Shaping a minibinder against thioredoxin

An exposed tryptophan sits just before the catalytic cysteines of bacterial thioredoxin, the target of this 70-residue helical minibinder. Every structure and outcome described here was computed, and nothing was measured experimentally.

Target sequence: MGAVAELTGASFEQDVLKSEVPVLVDFWAPWCGPCRHIAPVVEELALENGESVKVAKVNIDDHPGIAESYGISSIPTLMVFKAGDVVERLVGVQPKQRMQEVLDAAKG

Starting binder: SPEEEAAERIRQFRRAMRWLRRLARSAGRAVAREAAEQVLADLEPEPLVRRDPEFRELVEEFRELLRELQ

Predicted complex (target, then binder):
């Protein structure tokens, strides 16, 4: 059981778009090796930031409509949502420090 | 089992192919071609490609997709 919530079409609006705190969304798929390699880092971010942010993931195989709506053309892609808007987009594998920096900016 | 793991990996890469065809329709052939090259680069090192005829066929299916997206 991880701190990273798996989103569905039903939960995306409530848990991401209507969230009162910033949300980091990890767009991934099981066939994506680099996605699997960053998953532990994303979990660490979720645990370390507590309730000041939400961290969630979208399996693009299960939710192609969500991926298409946000123009996902490469994975992994991390997006930071604030007040329903995308405020940052990190394409590809990124260092943990970079992910934390964008989260800190969104908090603030 | 090894057989069940191989079958699951094949299903995963066939789902990747479906995603790539959808991407071609929504974002264009050039975008989908670049993504397909990345997926193939992840697939080709799979150890089962050397030993499993279905994995070798899967690689050929991805190469065919790349030709279609030219």
């Amino acid at each position: 059981m991880g701190a990273v919530a798996e989103l569905t079409g039903a939960s995306f609006e409530q848990d991401v778009l209507k969230s009162e705190v910033p949300v980091l969304v990890d767009f991934w798929a099981p066939w994506c090796g680099p996605c699997r390699h960053i998953a532990p880092v994303v979990e660490e971010l979720a645990l370390e930031n507590g309730e000041s942010v939400k961290v969630a993931k979208v399996n693009i195989d299960d939710h192609p409509g969500i991926a298409e709506s946000y123009g996902i053309s490469s994975i992994p892609t991390l997006m930071v949502f604030k007040a329903g808007d995308v405020v940052e987009r990190l394409v590809g594998v990124q260092p943990k420090q970079r992910m934390q920096e964008v989260l800190d900016a969104a908090k603030g | 089992s090894p057989e069940e793991e191989a079958a699951e990996r094949i299903r995963q890469f066939r789902r990747a192919m479906r995603w790539l065809r959808r991407l071609a329709r929504s974002a264009g052939r050039a975008v989908a071609r670049e993504a397909a090259e990345q997926v193939l680069a992840d697939l080709e090192p799979e150890p089962l490609v050397r030993r499993d005829p279905e994995f070798r066929e899967l690689v050929e299916e991805f190469r065919e997709l790349l030709r279609e997206l030219q």

The binder's first helix lay across the target's Trp31 and reached toward Glu68 and Ser73. Each round made replacements in the working design, the best binder so far, and was compared with it. Replaced residues always belong to the binder, and their contact partners to the target.

1. The first round changed alanine 16 to glycine and valine 49 to alanine. Ala16 had rested against the target's Trp31, while Val49 had no regular partner. When these replacements went in, predicted affinity fell. No reliable pose emerged, perhaps because glycine removes a methyl contact and loosens helices, though either change could have been responsible.

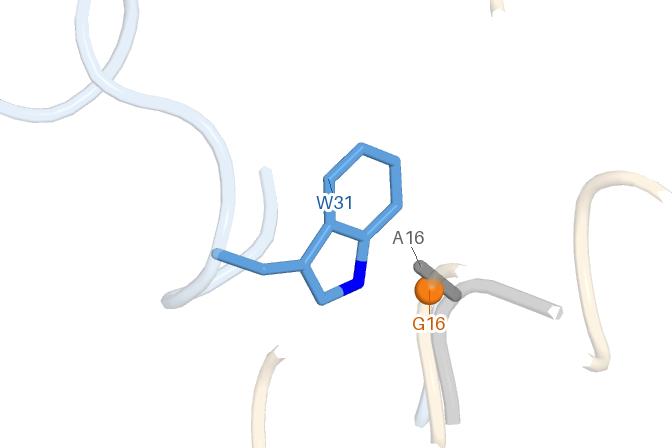
Alanine 16 to glycine beside target Trp31, with the old side chain gray, the new one orange and target residues blue. Only one of the repeated predictions is pictured each time, with dashes for its possible hydrogen bonds; the discussion ignores those that don't recur across predictions.

2. Next came glutamine 12 to glutamate, arginine 15 to lysine, alanine 27 to arginine and valine 31 to threonine. Gln12 had touched Pro30 and Trp31, Arg15 had formed salt bridges with Asp61 and Asp62, Ala27 had no partner, and Val31 had grazed Ser73. The set was expected to improve binding and became the working design. Glu12 and Thr31 kept their predecessors' contacts, while Lys15 lay against Asp61 without the salt bridges. Arg27 gained a hydrogen bond to the Glu68 backbone, one possible contributor.

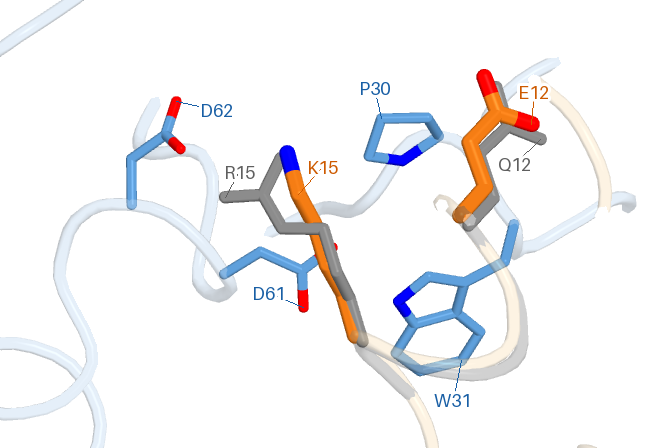
Arginine 15 to lysine and glutamine 12 to glutamate near target Pro30, Trp31, Asp61 and Asp62.

3. This round changed alanine 16 to valine, against Trp31, and serine 26 to proline, against Glu68. Carrying both, the binder was severely impaired in predicted binding. It had no dependable pose. Valine may have crowded the tryptophan, and proline, lacking an amide hydrogen, may have disrupted the helix.

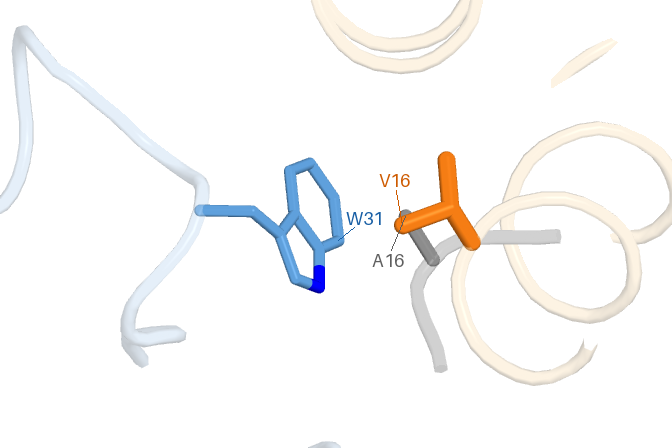
Alanine 16 to valine beside target Trp31.

4. The replacements were glutamate 12 to valine, tryptophan 19 to valine, arginine 22 to serine and serine 26 to histidine. Glu12 had touched Pro30 and Trp31; Trp19 had covered Trp31, Ile60 and Ser73; Arg22 had met Pro64 and paired with Glu68, which Ser26 also touched. With these in place, predicted affinity dropped sharply. The binder's position became uncertain. Losing the broad indole ring was a plausible cause, but was not isolated.

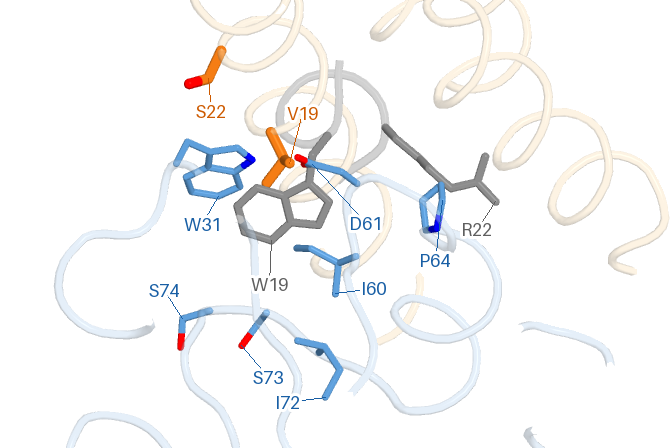
Tryptophan 19 to valine and arginine 22 to serine near target Trp31, Ile60, Pro64 and Ser73.

5. Changing arginine 22 to leucine and arginine 27 to leucine involved two partners of Glu68, one through a salt bridge and one through a backbone hydrogen bond. The pair was expected to weaken binding greatly. No trustworthy pose remained, and leucine's hydrocarbon side chain could supply neither polar interaction.

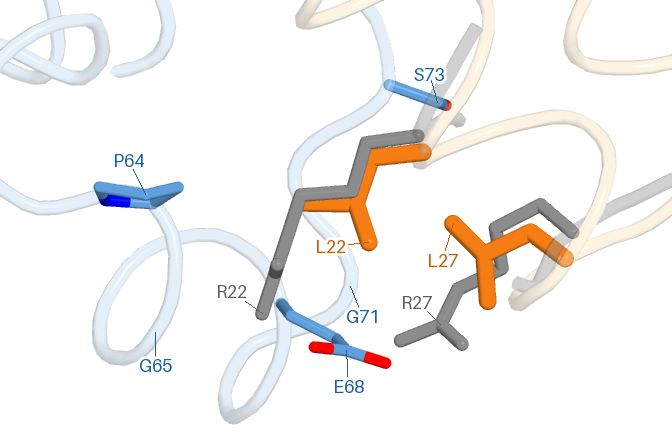
Arginine 22 to leucine and arginine 27 to leucine near target Pro64, Glu68 and Gly71.

6. This round changed arginine 9 to glutamine and arginine 22 to glutamate. Arg9 had sat near the target's similarly charged Arg36, and Arg22 had engaged Pro64 and Glu68. So altered, the binder was improved in predicted binding and became the working design. Neither new residue held a contact. Elsewhere, the binder's Glu44 settled against Gly33, its Asp42 met Pro34 but lost a hydrogen bond to the Gly33 backbone, and its Glu12 neared the acidic Asp61. Relief of repulsion at Arg36 may have outweighed the lost salt bridge.

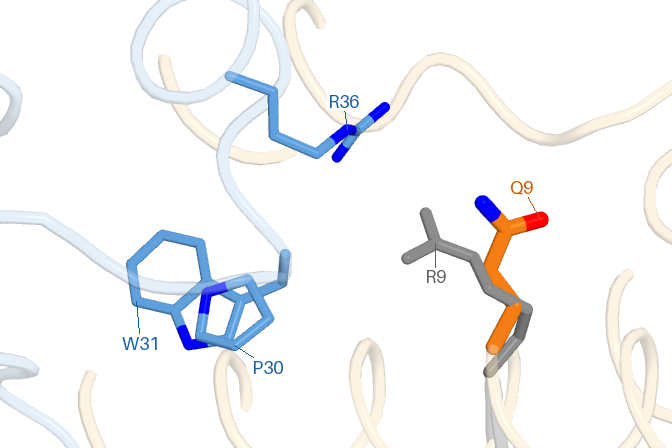
Arginine 9 to glutamine near target Pro30, Trp31 and Arg36.

7. A single replacement, alanine 16 to isoleucine, altered the contact with Trp31. When it was introduced, predicted affinity fell steeply. No credible pose was found, suggesting too little room for a branched side chain against the ring.

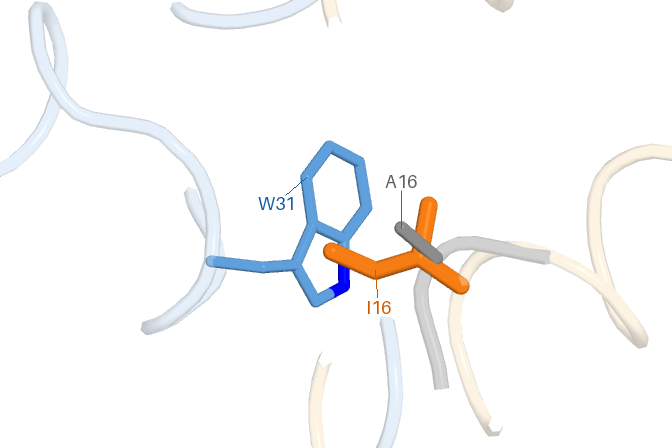
Alanine 16 to isoleucine beside target Trp31, with the variant laid onto the earlier design's pose.

8. Next were lysine 15 to arginine and glutamine 38 to phenylalanine. Lys15 had lain against Asp61, and Gln38 had no lasting partner. The combination was expected to weaken binding substantially. The pose was unresolved, and the earlier contacts offered no clear reason, since the starting binder had accommodated Arg15.

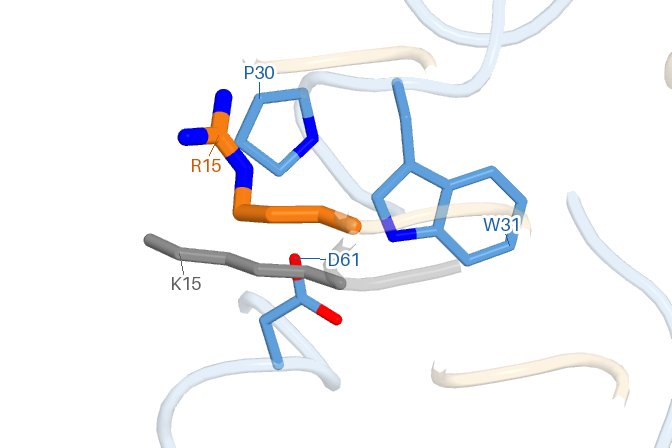
Lysine 15 to arginine near target Pro30, Trp31 and Asp61.

9. This round combined glutamine 9 to valine, leucine 20 to valine, aspartate 42 to asparagine and leucine 48 to isoleucine. Only Asp42 had held target contacts, touching Pro34 and sharing a main-chain hydrogen bond with Gly33. Carrying all four, the binder was far poorer in predicted binding. It lacked a convincing pose. Side chains that branch close to the backbone may have strained its helices.

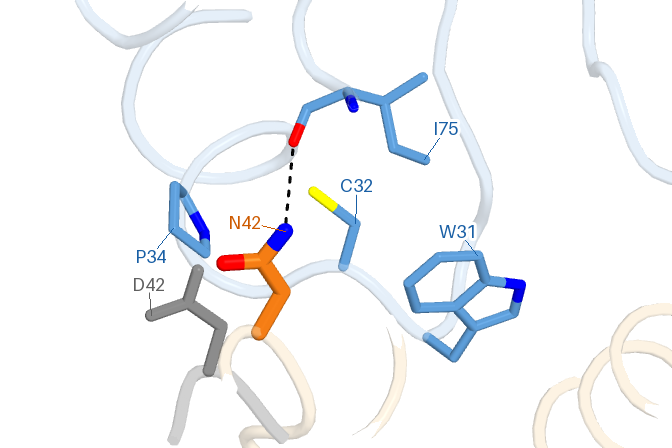
Aspartate 42 to asparagine near target Trp31, Cys32 and Pro34.

10. Here lysine 15 to arginine, beside Asp61, accompanied aspartate 42 to glutamate, beside Gly33 and Pro34. When both went in, predicted affinity declined heavily. No firm pose resulted although both charges were conserved, so side-chain size or shape may have mattered. Neither replacement was tested alone.

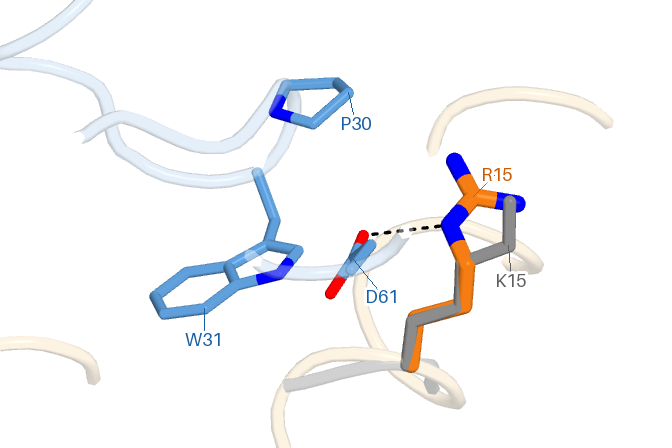
Lysine 15 to arginine near target Pro30, Trp31 and Asp61.

11. The replacements proline 45 to alanine, in a loop, and phenylalanine 55 to leucine, in the fourth helix, involved residues without steady target partners. They were expected to weaken binding considerably. Both positions stayed out of contact. The binder's Glu46 gained a salt bridge with Arg36, but its Glu44 lost contact with Gly33 and a hydrogen bond to His37, suggesting that the loop had shifted.

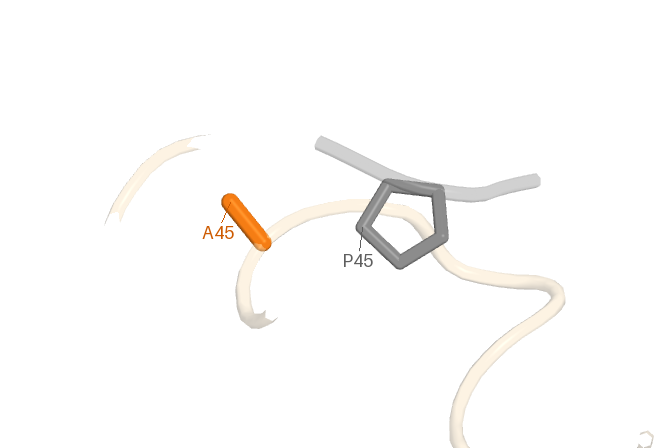
Proline 45 to alanine, with the old binder laid onto the new pose and no target residue close enough to draw.

12. This time alanine 16 to glycine, facing Trp31, was tried alone. With it, the binder was greatly impaired in predicted binding. No reliable pose appeared. Alanine probably offered a close-fitting methyl group and helix stability, both of which glycine lacks.

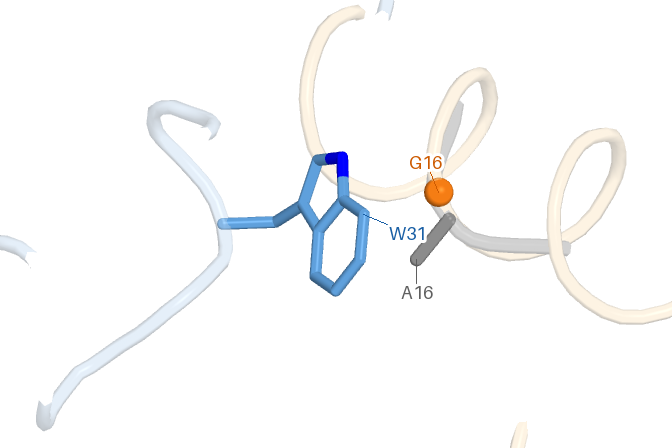
Alanine 16 to glycine beside target Trp31.

13. Changing the binder's threonine 31 to valine restored its starting residue where it brushed the target's Ser73. When valine returned, predicted affinity fell sharply. The faint contact persisted and did not explain the result. Threonine's hydroxyl evidently mattered in this design, and may have contributed in round 2.

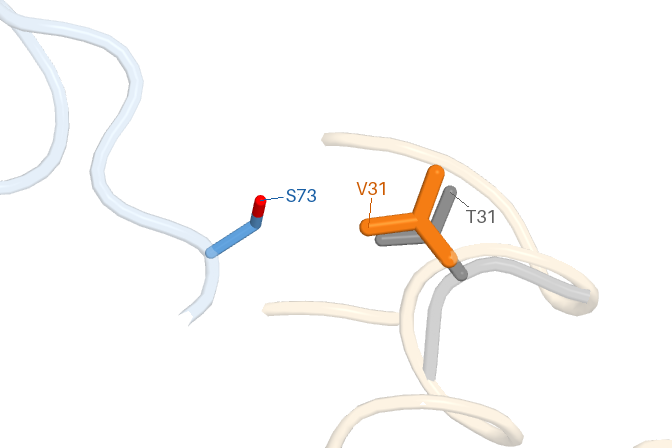
Binder threonine 31 to valine beside target Ser73.

14. This round changed phenylalanine 13 to isoleucine and alanine 35 to asparagine. Phe13 had leaned on Trp31, and Ala35 had grazed Ser73. The pair was expected to weaken binding severely. Asn35 hydrogen-bonded to the Ser73 backbone and touched Ser74, and the binder's Gln38 reached Pro34. However, Ile13 scarcely reached Trp31, Asp42 left Pro34, and Glu44 left Gly33 and His37. The new contacts apparently could not offset those losses.

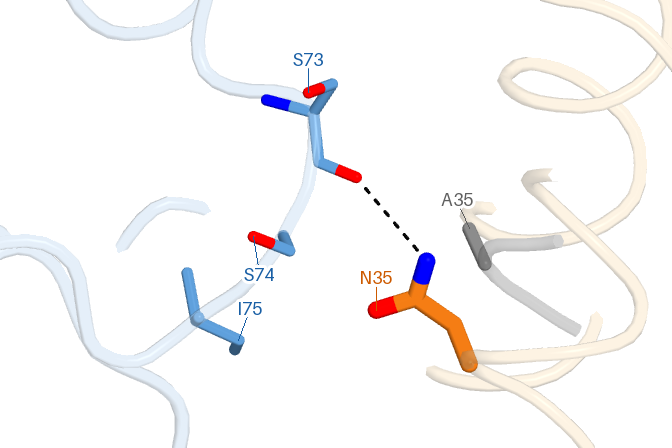
Alanine 35 to asparagine near target Ser73, Ser74 and Ile75.

15. The replacements were glutamate 12 to lysine, phenylalanine 13 to tyrosine, alanine 16 to serine and alanine 35 to glycine. Glu12 had touched Pro30 near Asp61, Phe13 and Ala16 had met Trp31, and Ala35 had brushed Ser73. Carrying these, the binder was much weaker in predicted binding. Its placement was uncertain. Added hydroxyls beside the tryptophan or a loosened second helix might have been responsible.

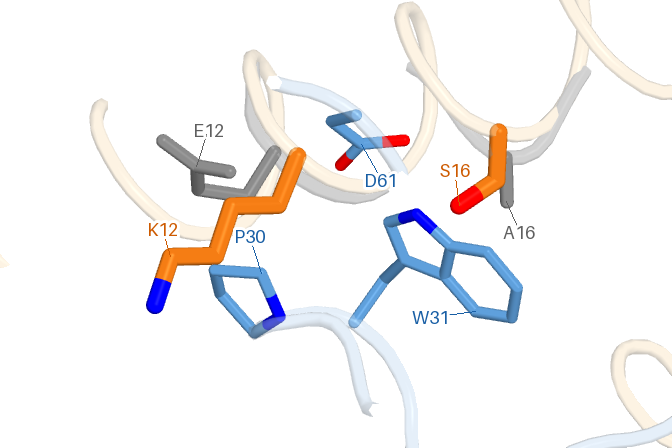
Glutamate 12 to lysine and alanine 16 to serine near target Pro30, Trp31 and Asp61, with the variant laid onto the earlier design's pose.

16. Changing glutamate 22 to arginine replaced a residue with no steady partner. When arginine went in, predicted affinity rose, and this became the working design. Arg22 again lay against Pro64 and formed a salt bridge with Glu68, as suits a long, positive side chain. The gain in round 6 had therefore probably come from Gln9.

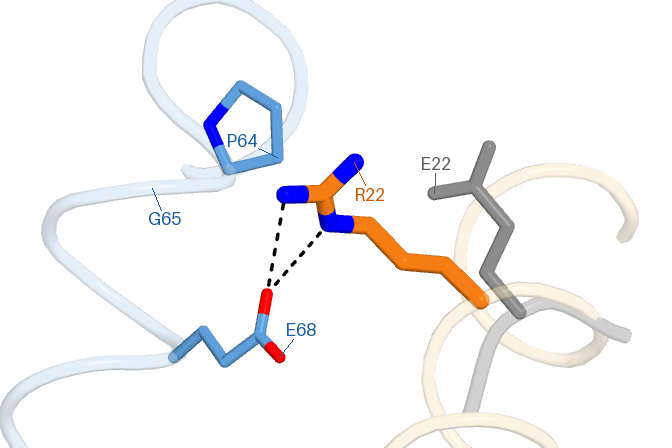
Glutamate 22 to arginine near target Pro64, Gly65 and Glu68.

17. This round changed alanine 16 to methionine, against Trp31, and arginine 27 to asparagine, which by then only skimmed Gly71. The pair was expected to weaken binding greatly. No dependable pose emerged. Crowding by methionine would fit the earlier results at position 16, though Asn27 could have contributed.

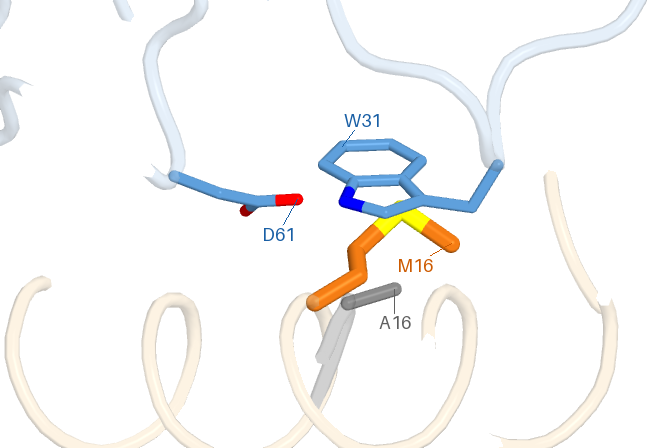
Alanine 16 to methionine near target Trp31 and Asp61, with the variant laid onto the earlier design's pose.

The best design came from round 16. It had a confidently modelled interface and far better predicted binding than the start, from which it differed by Gln9, Glu12, Lys15, Arg27 and Thr31.

Final binder: SPEEEAAEQIREFRKAMRWLRRLARSRGRATAREAAEQVLADLEPEPLVRRDPEFRELVEEFRELLRELQ

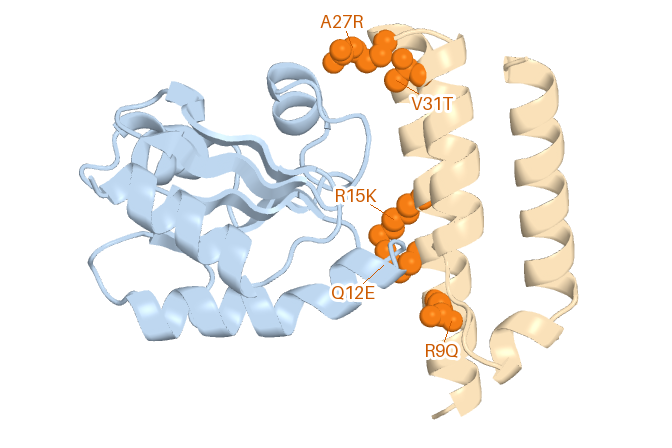
The final complex, with the target pale blue, the binder pale orange and side chains that differ from the start as orange spheres.

The predictions favored surrounding the target's Trp31 with nonpolar binder residues: aromatic Phe13 and Trp19, Val39, and a small Ala16, where both glycine and isoleucine fared badly. Around this center, they favored positive Arg22 facing the target's Glu68, neutral Gln9 in place of an arginine near its Arg36, and polar Thr31 beside its Ser73. The binder's Asp42 and Glu44 completed the interface along the target's Gly33, Pro34 and His37, while its Lys15, Leu23 and Ser26 touched Asp61, Ser73 and Glu68 respectively. The predictions argued against resizing position 16 and, less directly, against shrinking the aromatic residues or disturbing the loop that held Glu44.